The target was the transcriptional regulatory protein DesR from Betaproteobacteria.

Target sequence: MPLRVFLVEDNPAIRERLIESLTATGSIDVVGHAETERQAVEALSDGSWDAVLLDLQLKQGTGLGVLRAIAPSRPLGAKILVLTTYAIPQYRDRSLALGADAFFDKSQEYERAVDMLSELARSRSAPA

Starting minibinder sequence: SITEADVRRLVQVAKRKLGLSDGQARRLLALARRNAADPVHAHVFIFSFIENPEHEQFREVLQ

Computed backbone of the complex, before any changes:
């Protein structure tokens, strides 16, 4: 069964590229997206996700606001990966302190974020 | 770590890059503080303005 990934990304071109990259192998299903903090918190509250790929700059609010809202009550084993344009060390430190599992620079580490989610999808599918 | 002084410095960067008035810069700082739990959060918020000043959440800044 595919890994359910939710995208919090307000740029449509980047979102389309992410969907193409993530779903290329068939092991990941992109189950939804949000462009704002409010949308993301609302959509992620039902627990129907295995991982979220989260941008910090959003149309409304911030990805740090999303992280604060969802990390304490995330589904068991769910992963939160930050992928953001202004990837300065202080944002990384705060994101990790708030419960992010990884932090990636969108311009330099896009493929590493995709690879991590693909690895998670493979490891989750491994026989017990 | 990011301090309050760093937040104020980023507001000045935004002011220069986008040609904001003093009043607009003050409104940006106030909006960021209202929408953020801490200075790091405020700093992220201000970069969102720099990247996309036309977004609805920033309307009061540009009035």
């Amino acid at each position: 069964m595919p890994l359910r990934v939710f995208l919090v990304e307000d740029n449509p071109a980047i979102r389309e590229r992410l969907i193409e990259s993530l779903t290329a192998t068939g092991s990941i299903d992109v189950v939804g997206h949000a462009e704002t903090e409010r949308q993301a918190v609302e959509a992620l509250s039902d627990g129907s996700w295995d991982a979220v790929l989260l941008d910090l700059q959003l149309k409304q609010g911030t990805g740090l606001g999303v992280l604060r809202a969802i990390a304490p009550s995330r589904p068991l084993g769910a992963k939160i990966l930050v992928l953001t344009t202004y990837a300065i060390p202080q944002y990384r430190d705060r994101s990790l302190a708030l419960g992010a599992d990884a932090f990636f620079d969108k311009s330099q580490e896009y493929e590493r974020a995709v690879d991590m989610l693909s690895e998670l999808a493979r490891s989750r599918s491994a026989p017990a | 770590s990011i301090t309050e002084a760093d937040v104020r410095r980023l507001v000045q960067v935004a002011k220069r890059k986008l040609g904001l008035s003093d009043g607009q810069a003050r409104r940006l700082l106030a909006l960021a503080r209202r929408n953020a739990a801490d200075p790091v959060h405020a700093h992220v918020f201000i970069f969102s303005f720099i990247e996309n000043p036309e977004h609805e959440q920033f309307r009061e800044v540009l009035q």

All structures and binding outcomes here were predicted by computation, and none was checked by measurement.

## Trial 1: H55R

H55R, in a binder loop, was predicted to strengthen binding and was kept. The histidine had rested against the target's Lys59. Arginine held that contact, added the target's Gln57 and formed a salt bridge with its Asp10, so a longer, positively charged side chain seemed to suit the spot. The binder's Glu51 also gained a hydrogen bond to the target's Thr85.

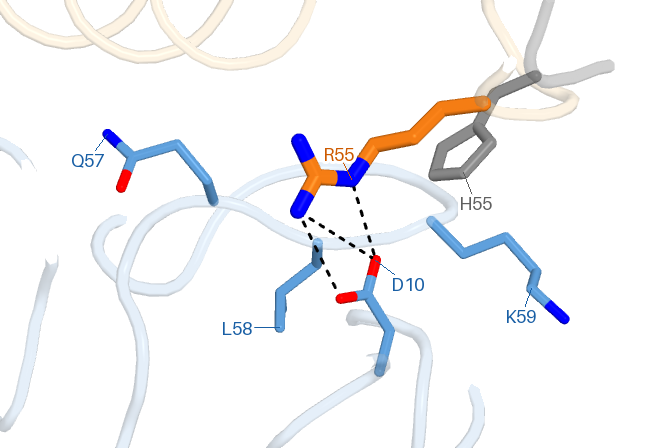
H55R, with the old side chain in gray, the new one in orange, and target residues Asp10, Gln57, Leu58 and Lys59 in blue. Only one of the repeated predictions is pictured each time, with dashes for its possible hydrogen bonds; a bond that most other predictions lack is treated as absent in the text.

## Trial 2: F47L

F47L, in the binder's third helix, underperformed the parent sequence in silico and was dropped. Leucine touched the target's Tyr86 and Tyr91 just as phenylalanine had, though perhaps with a poorer fit than the flat ring. Elsewhere, the binder's Glu51 lost its hydrogen bond to the target's Thr85.

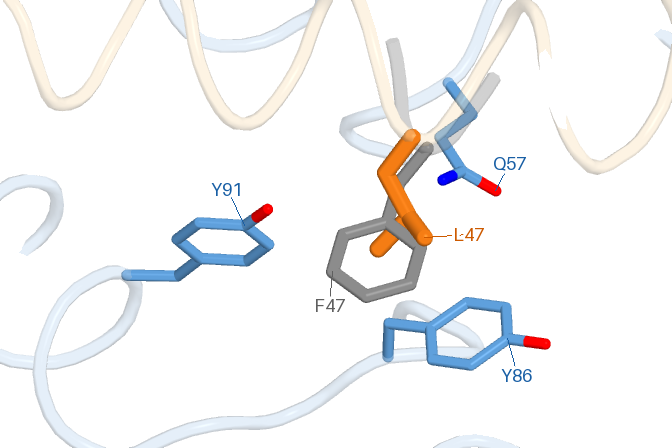
F47L beside the target's Gln57, Tyr86 and Tyr91.

## Trial 3: H43F

H43F, one helical turn earlier, was computed to be strongly unfavorable and was discarded. The binder's His43 had lain against the target's Tyr91, with both backbone and side-chain hydrogen bonding. Phenylalanine is larger and lacks the ring nitrogens, but the variant could not be placed reliably on the target, leaving no new contacts to explain the result.

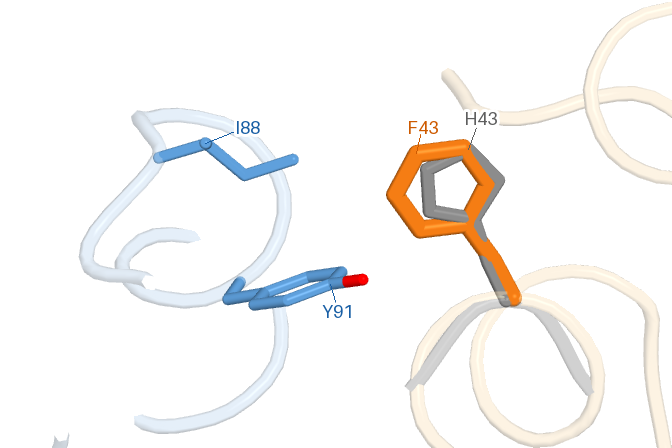
H43F laid onto the parent's pose, with the target's Ile88 and Tyr91.

## Trial 4: H43M

H43M was predicted to weaken binding greatly, so the histidine stayed. Methionine is flexible where phenylalanine is rigid, yet it too left the binder's placement uncertain. What became of the contact with the target's Tyr91 could not be read.

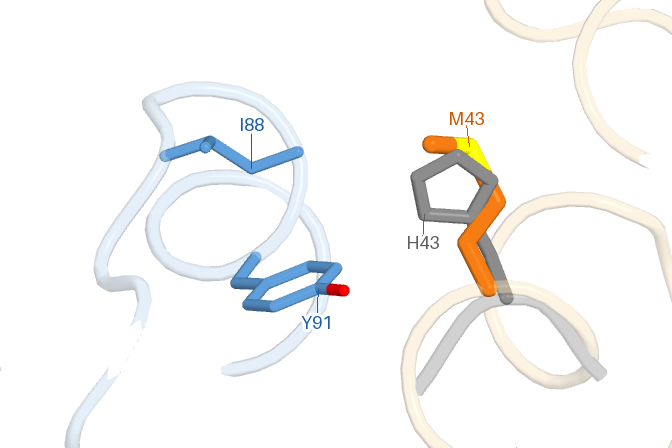
H43M near the target's Ile88 and Tyr91.

## Trial 5: F47H

F47H outperformed the parent sequence in silico and was carried forward. Histidine stayed against the target's Tyr86 and replaced phenylalanine's nonpolar contact with Tyr91 by a hydrogen bond. A tyrosine offers a hydroxyl as well as a ring, which may have made a polar ring a good partner here.

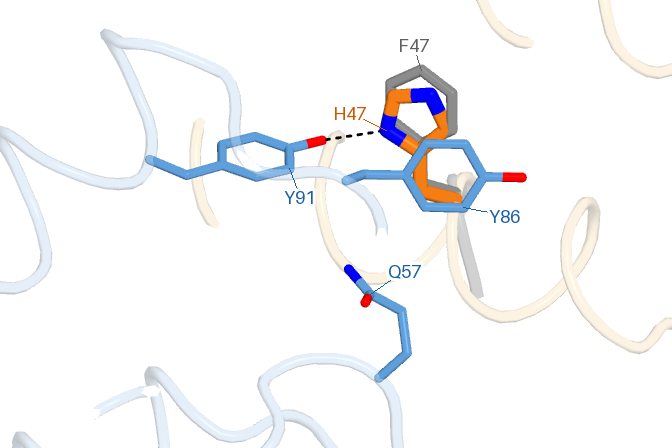
F47H with the target's Gln57, Tyr86 and Tyr91.

## Trial 6: R55T

R55T was predicted to be harmless but no help, and the parent sequence kept arginine. Threonine gave up the salt bridge to the target's Asp10 and only grazed its Lys59. New contacts elsewhere may have compensated: the binder's His47 reached the target's Gln57, and the binder's own Gln57 hydrogen-bonded to the target backbone at Lys59.

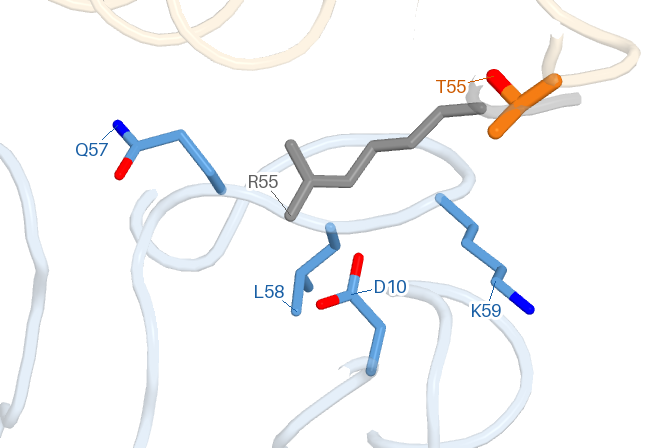
R55T and the target's Asp10, Gln57, Leu58 and Lys59.

## Trial 7: I2F

I2F, in the loop at the binder's N-terminus, was computed to be favorable and joined the parent sequence. Isoleucine had touched the target's Gln90 and Tyr91, and the larger ring extended this patch to Ile88. Covering more hydrophobic surface was a plausible source of the gain, although hydrogen bonds also shifted elsewhere in the interface.

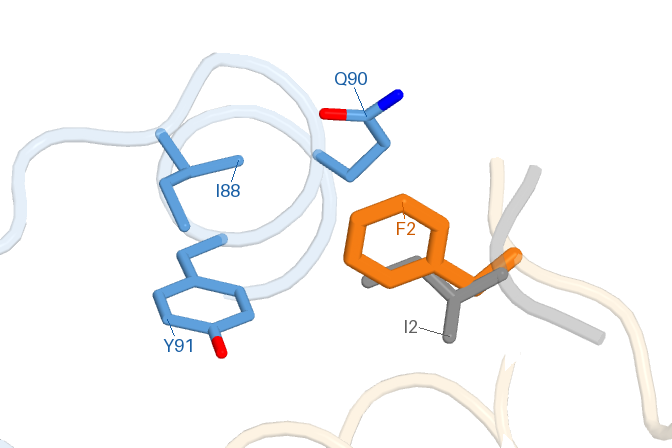
I2F next to the target's Ile88, Gln90 and Tyr91.

## Trial 8: E51L

With E51L, in the third helix, the design was inferior by the score and was set aside. Glutamate had touched and hydrogen-bonded to the target's Tyr86, whereas leucine lay against the target's Gln57 and Thr85. A leucine side chain cannot accept hydrogen bonds, which probably mattered among these polar neighbors.

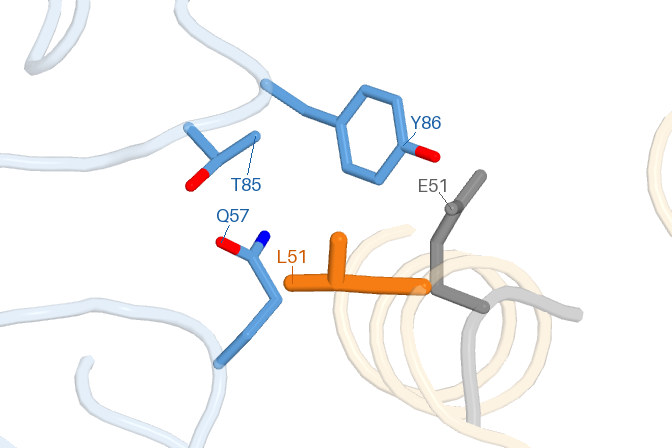
E51L with the target's Gln57, Thr85 and Tyr86.

## Trial 9: H41E

H41E, early in the third helix, was predicted to be helpful and was adopted. Glutamate preserved histidine's hydrogen bond to the target's Thr62 and its contacts with Thr62 and Leu64, while adding a salt bridge to the target's Arg68. That attraction apparently outweighed the cost of sitting near the target's negatively charged Glu37.

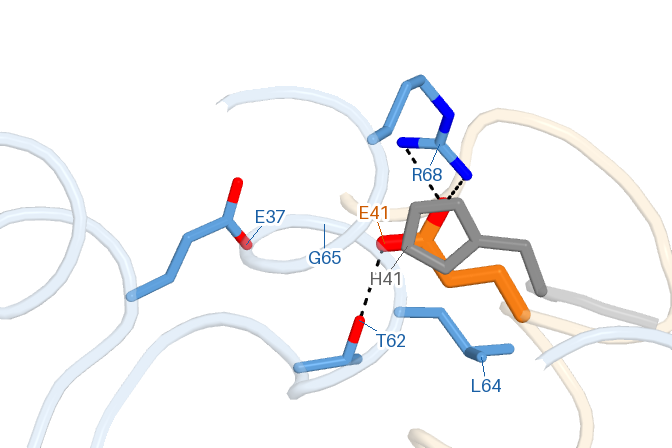
H41E among the target's Glu37, Thr62, Leu64, Gly65 and Arg68.

## Trial 10: F45Y

F45Y, one turn further along, was superior by the score and gave the new parent sequence. Phenylalanine had contacted only the target's Thr62, while tyrosine also reached Gly61. No hydrogen bond appeared for the added hydroxyl, so the benefit may have come from fuller coverage of this target loop.

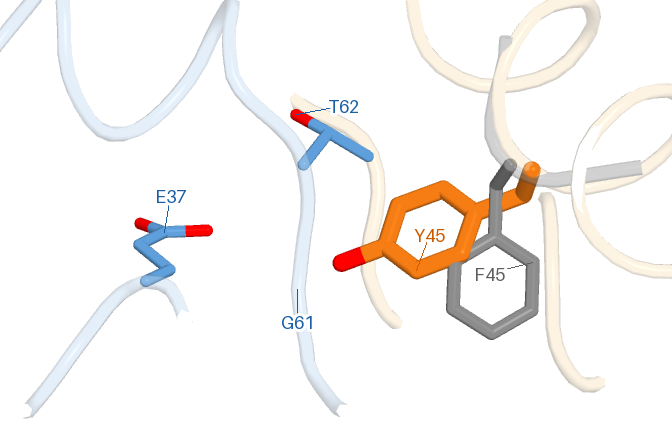
F45Y beside the target's Glu37, Gly61 and Thr62.

## Trial 11: E41D

E41D was predicted to weaken binding and was not kept. Aspartate retained the salt bridge to the target's Arg68 and added another to Arg94, but lost both the hydrogen bond and the close contact with the target's Thr62. Histidine and glutamate had each reached that threonine, suggesting that reach mattered more than an extra charge pair.

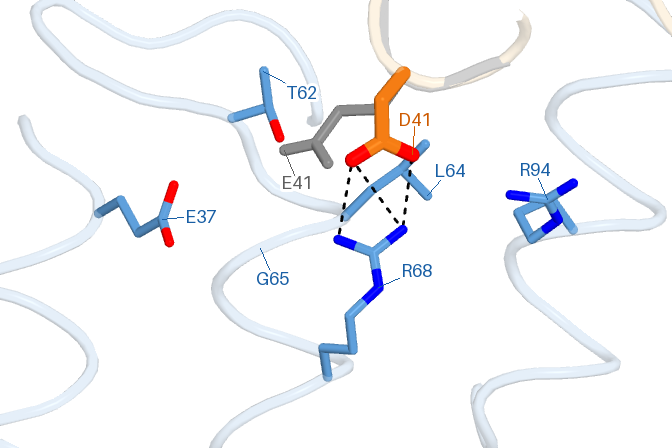
E41D with the target's Glu37, Thr62, Leu64, Arg68 and Arg94.

## Trial 12: R55N

R55N was computed to be unfavorable, so arginine remained. Asparagine hydrogen-bonded to the target backbone at Lys59 but no longer reached the target's Asp10 or Gln57. The binder's Glu51 also came away from the target's Thr85, and the new backbone bonding seemingly did not cover these losses.

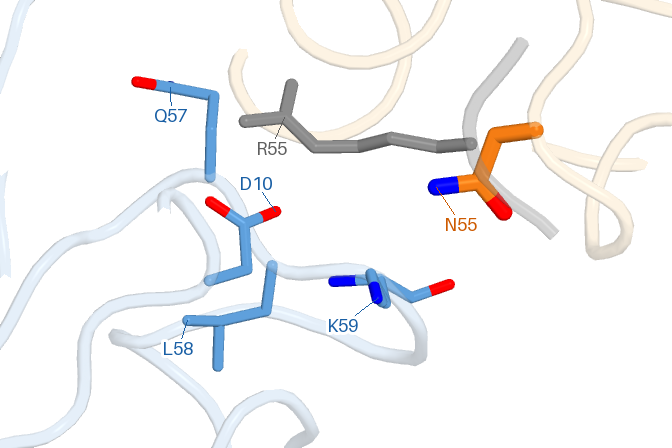
R55N near the target's Asp10, Gln57, Leu58 and Lys59.

## Trial 13: H43I

H43I came out about level with the parent sequence in silico and was not adopted. Isoleucine still lay against the target's Tyr91 and kept the backbone hydrogen bond, while histidine's side-chain bond disappeared. That bond therefore looked dispensable. Phenylalanine and methionine may instead have had unsuitable shapes, though they were tried in an earlier parent sequence.

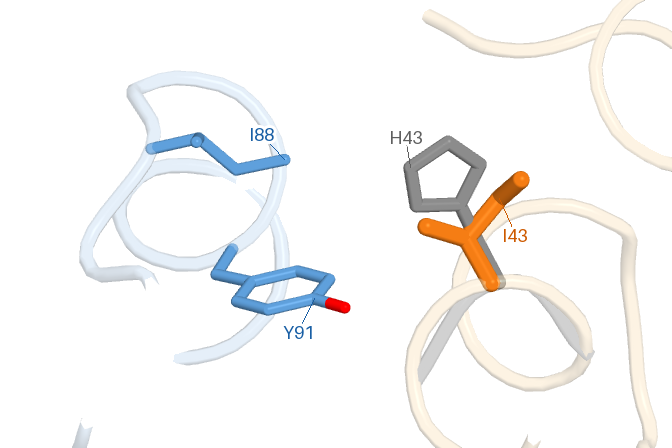
H43I beside the target's Ile88 and Tyr91.

## Trial 14: S48I

S48I, in the third helix, was predicted to be very harmful and was rejected. Both residues touched the target's Gln57, but with isoleucine the binder's Val44 lost its contact with the target's Leu64 and its backbone hydrogen bond to Tyr91. The binder's Glu51 also lost its bond to the target's Thr85. The bulky, branched side chain may have nudged the helix out of position.

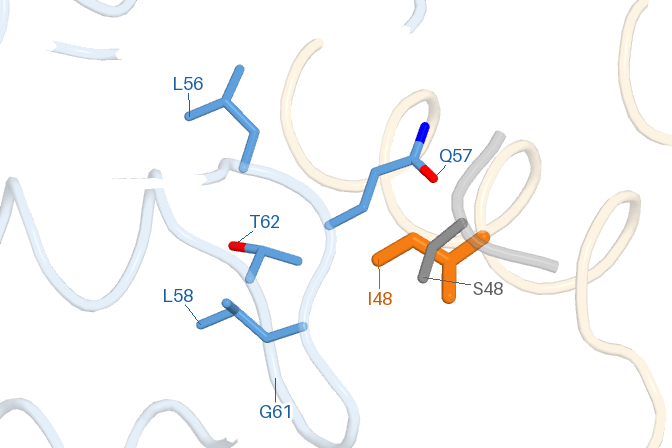
S48I among the target's Leu56, Gln57, Leu58, Gly61 and Thr62.

## Trial 15: R55M

R55M underperformed by a wide margin in silico, leaving the parent sequence unchanged. Long but uncharged, methionine kept only the contact with the target's Lys59. The binder's Glu51 and Glu56 also parted from the target's Thr85 and Lys59, respectively. Since threonine had been tolerated without the salt bridge, its loss alone did not explain so large a drop.

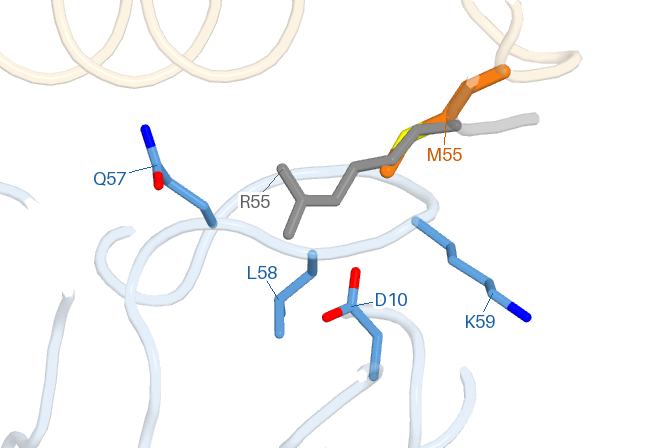
R55M with the target's Asp10, Gln57, Leu58 and Lys59.

## Trial 16: H47I

H47I was computed to be roughly neutral, and histidine was retained. Isoleucine stayed against the target's Tyr86 without the hydrogen bond to Tyr91, so neither that bond nor a ring appeared essential. The contacts did not reveal why isoleucine was tolerated when leucine, in an earlier parent sequence, was not.

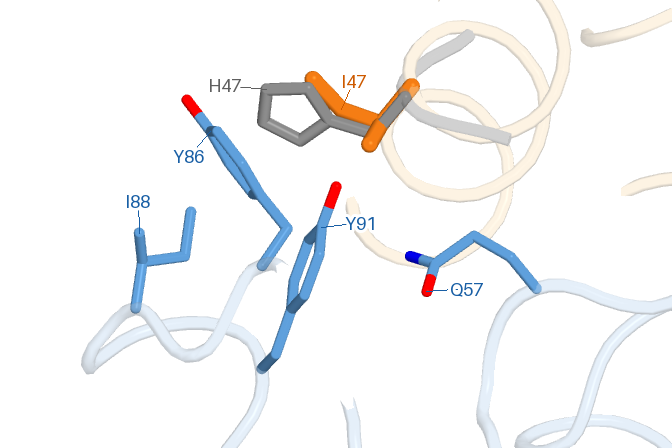
H47I and the target's Gln57, Tyr86, Ile88 and Tyr91.

## What DesR wants from a binder

The best design came from trial 10 and carried I2F/H41E/F45Y/F47H/H55R. It far outperformed the starting design in silico, and its interface was modelled with confidence.

Final sequence: SFTEADVRRLVQVAKRKLGLSDGQARRLLALARRNAADPVEAHVYIHSFIENPEREQFREVLQ

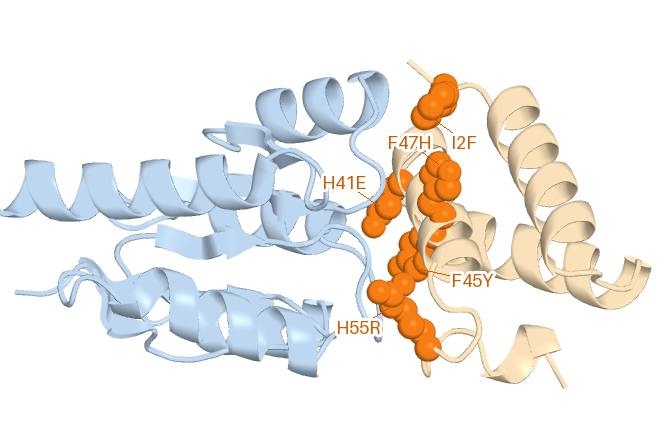
The final complex, with the target in pale blue, the binder in pale orange and the side chains that differ from the start as orange spheres.

The binder's third helix carried most of the modelled interface. Its Val40, His43, Val44 and His47 gathered around the target's Tyr91, joined by Phe2 from the N-terminal loop. In other loops, the binder's Asp38 paired with the target's Arg94, and the binder's Gln57 bonded to the target backbone from Leu58 to Gly61. Binder positions 38, 40, 44 and 57 were never varied, so their preferences remained untested.

The predictions favored an aromatic ring at binder position 2 to reach the target's Ile88, and tyrosine at 45 to cover its Gly61 and Thr62. They favored glutamate at 41, long enough to engage the target's Thr62 and Arg68 together, and glutamate at 51 beside its Thr85 and Tyr86. Histidine suited binder positions 43 and 47, with isoleucine about as good at either. At 55 they favored arginine facing the target's Asp10, although threonine roughly matched it.

The predictions argued most strongly against phenylalanine or methionine at binder position 43, isoleucine in place of the small Ser48, and methionine at 55. They also disfavored leucine at 47 or 51, aspartate at 41 and asparagine at 55.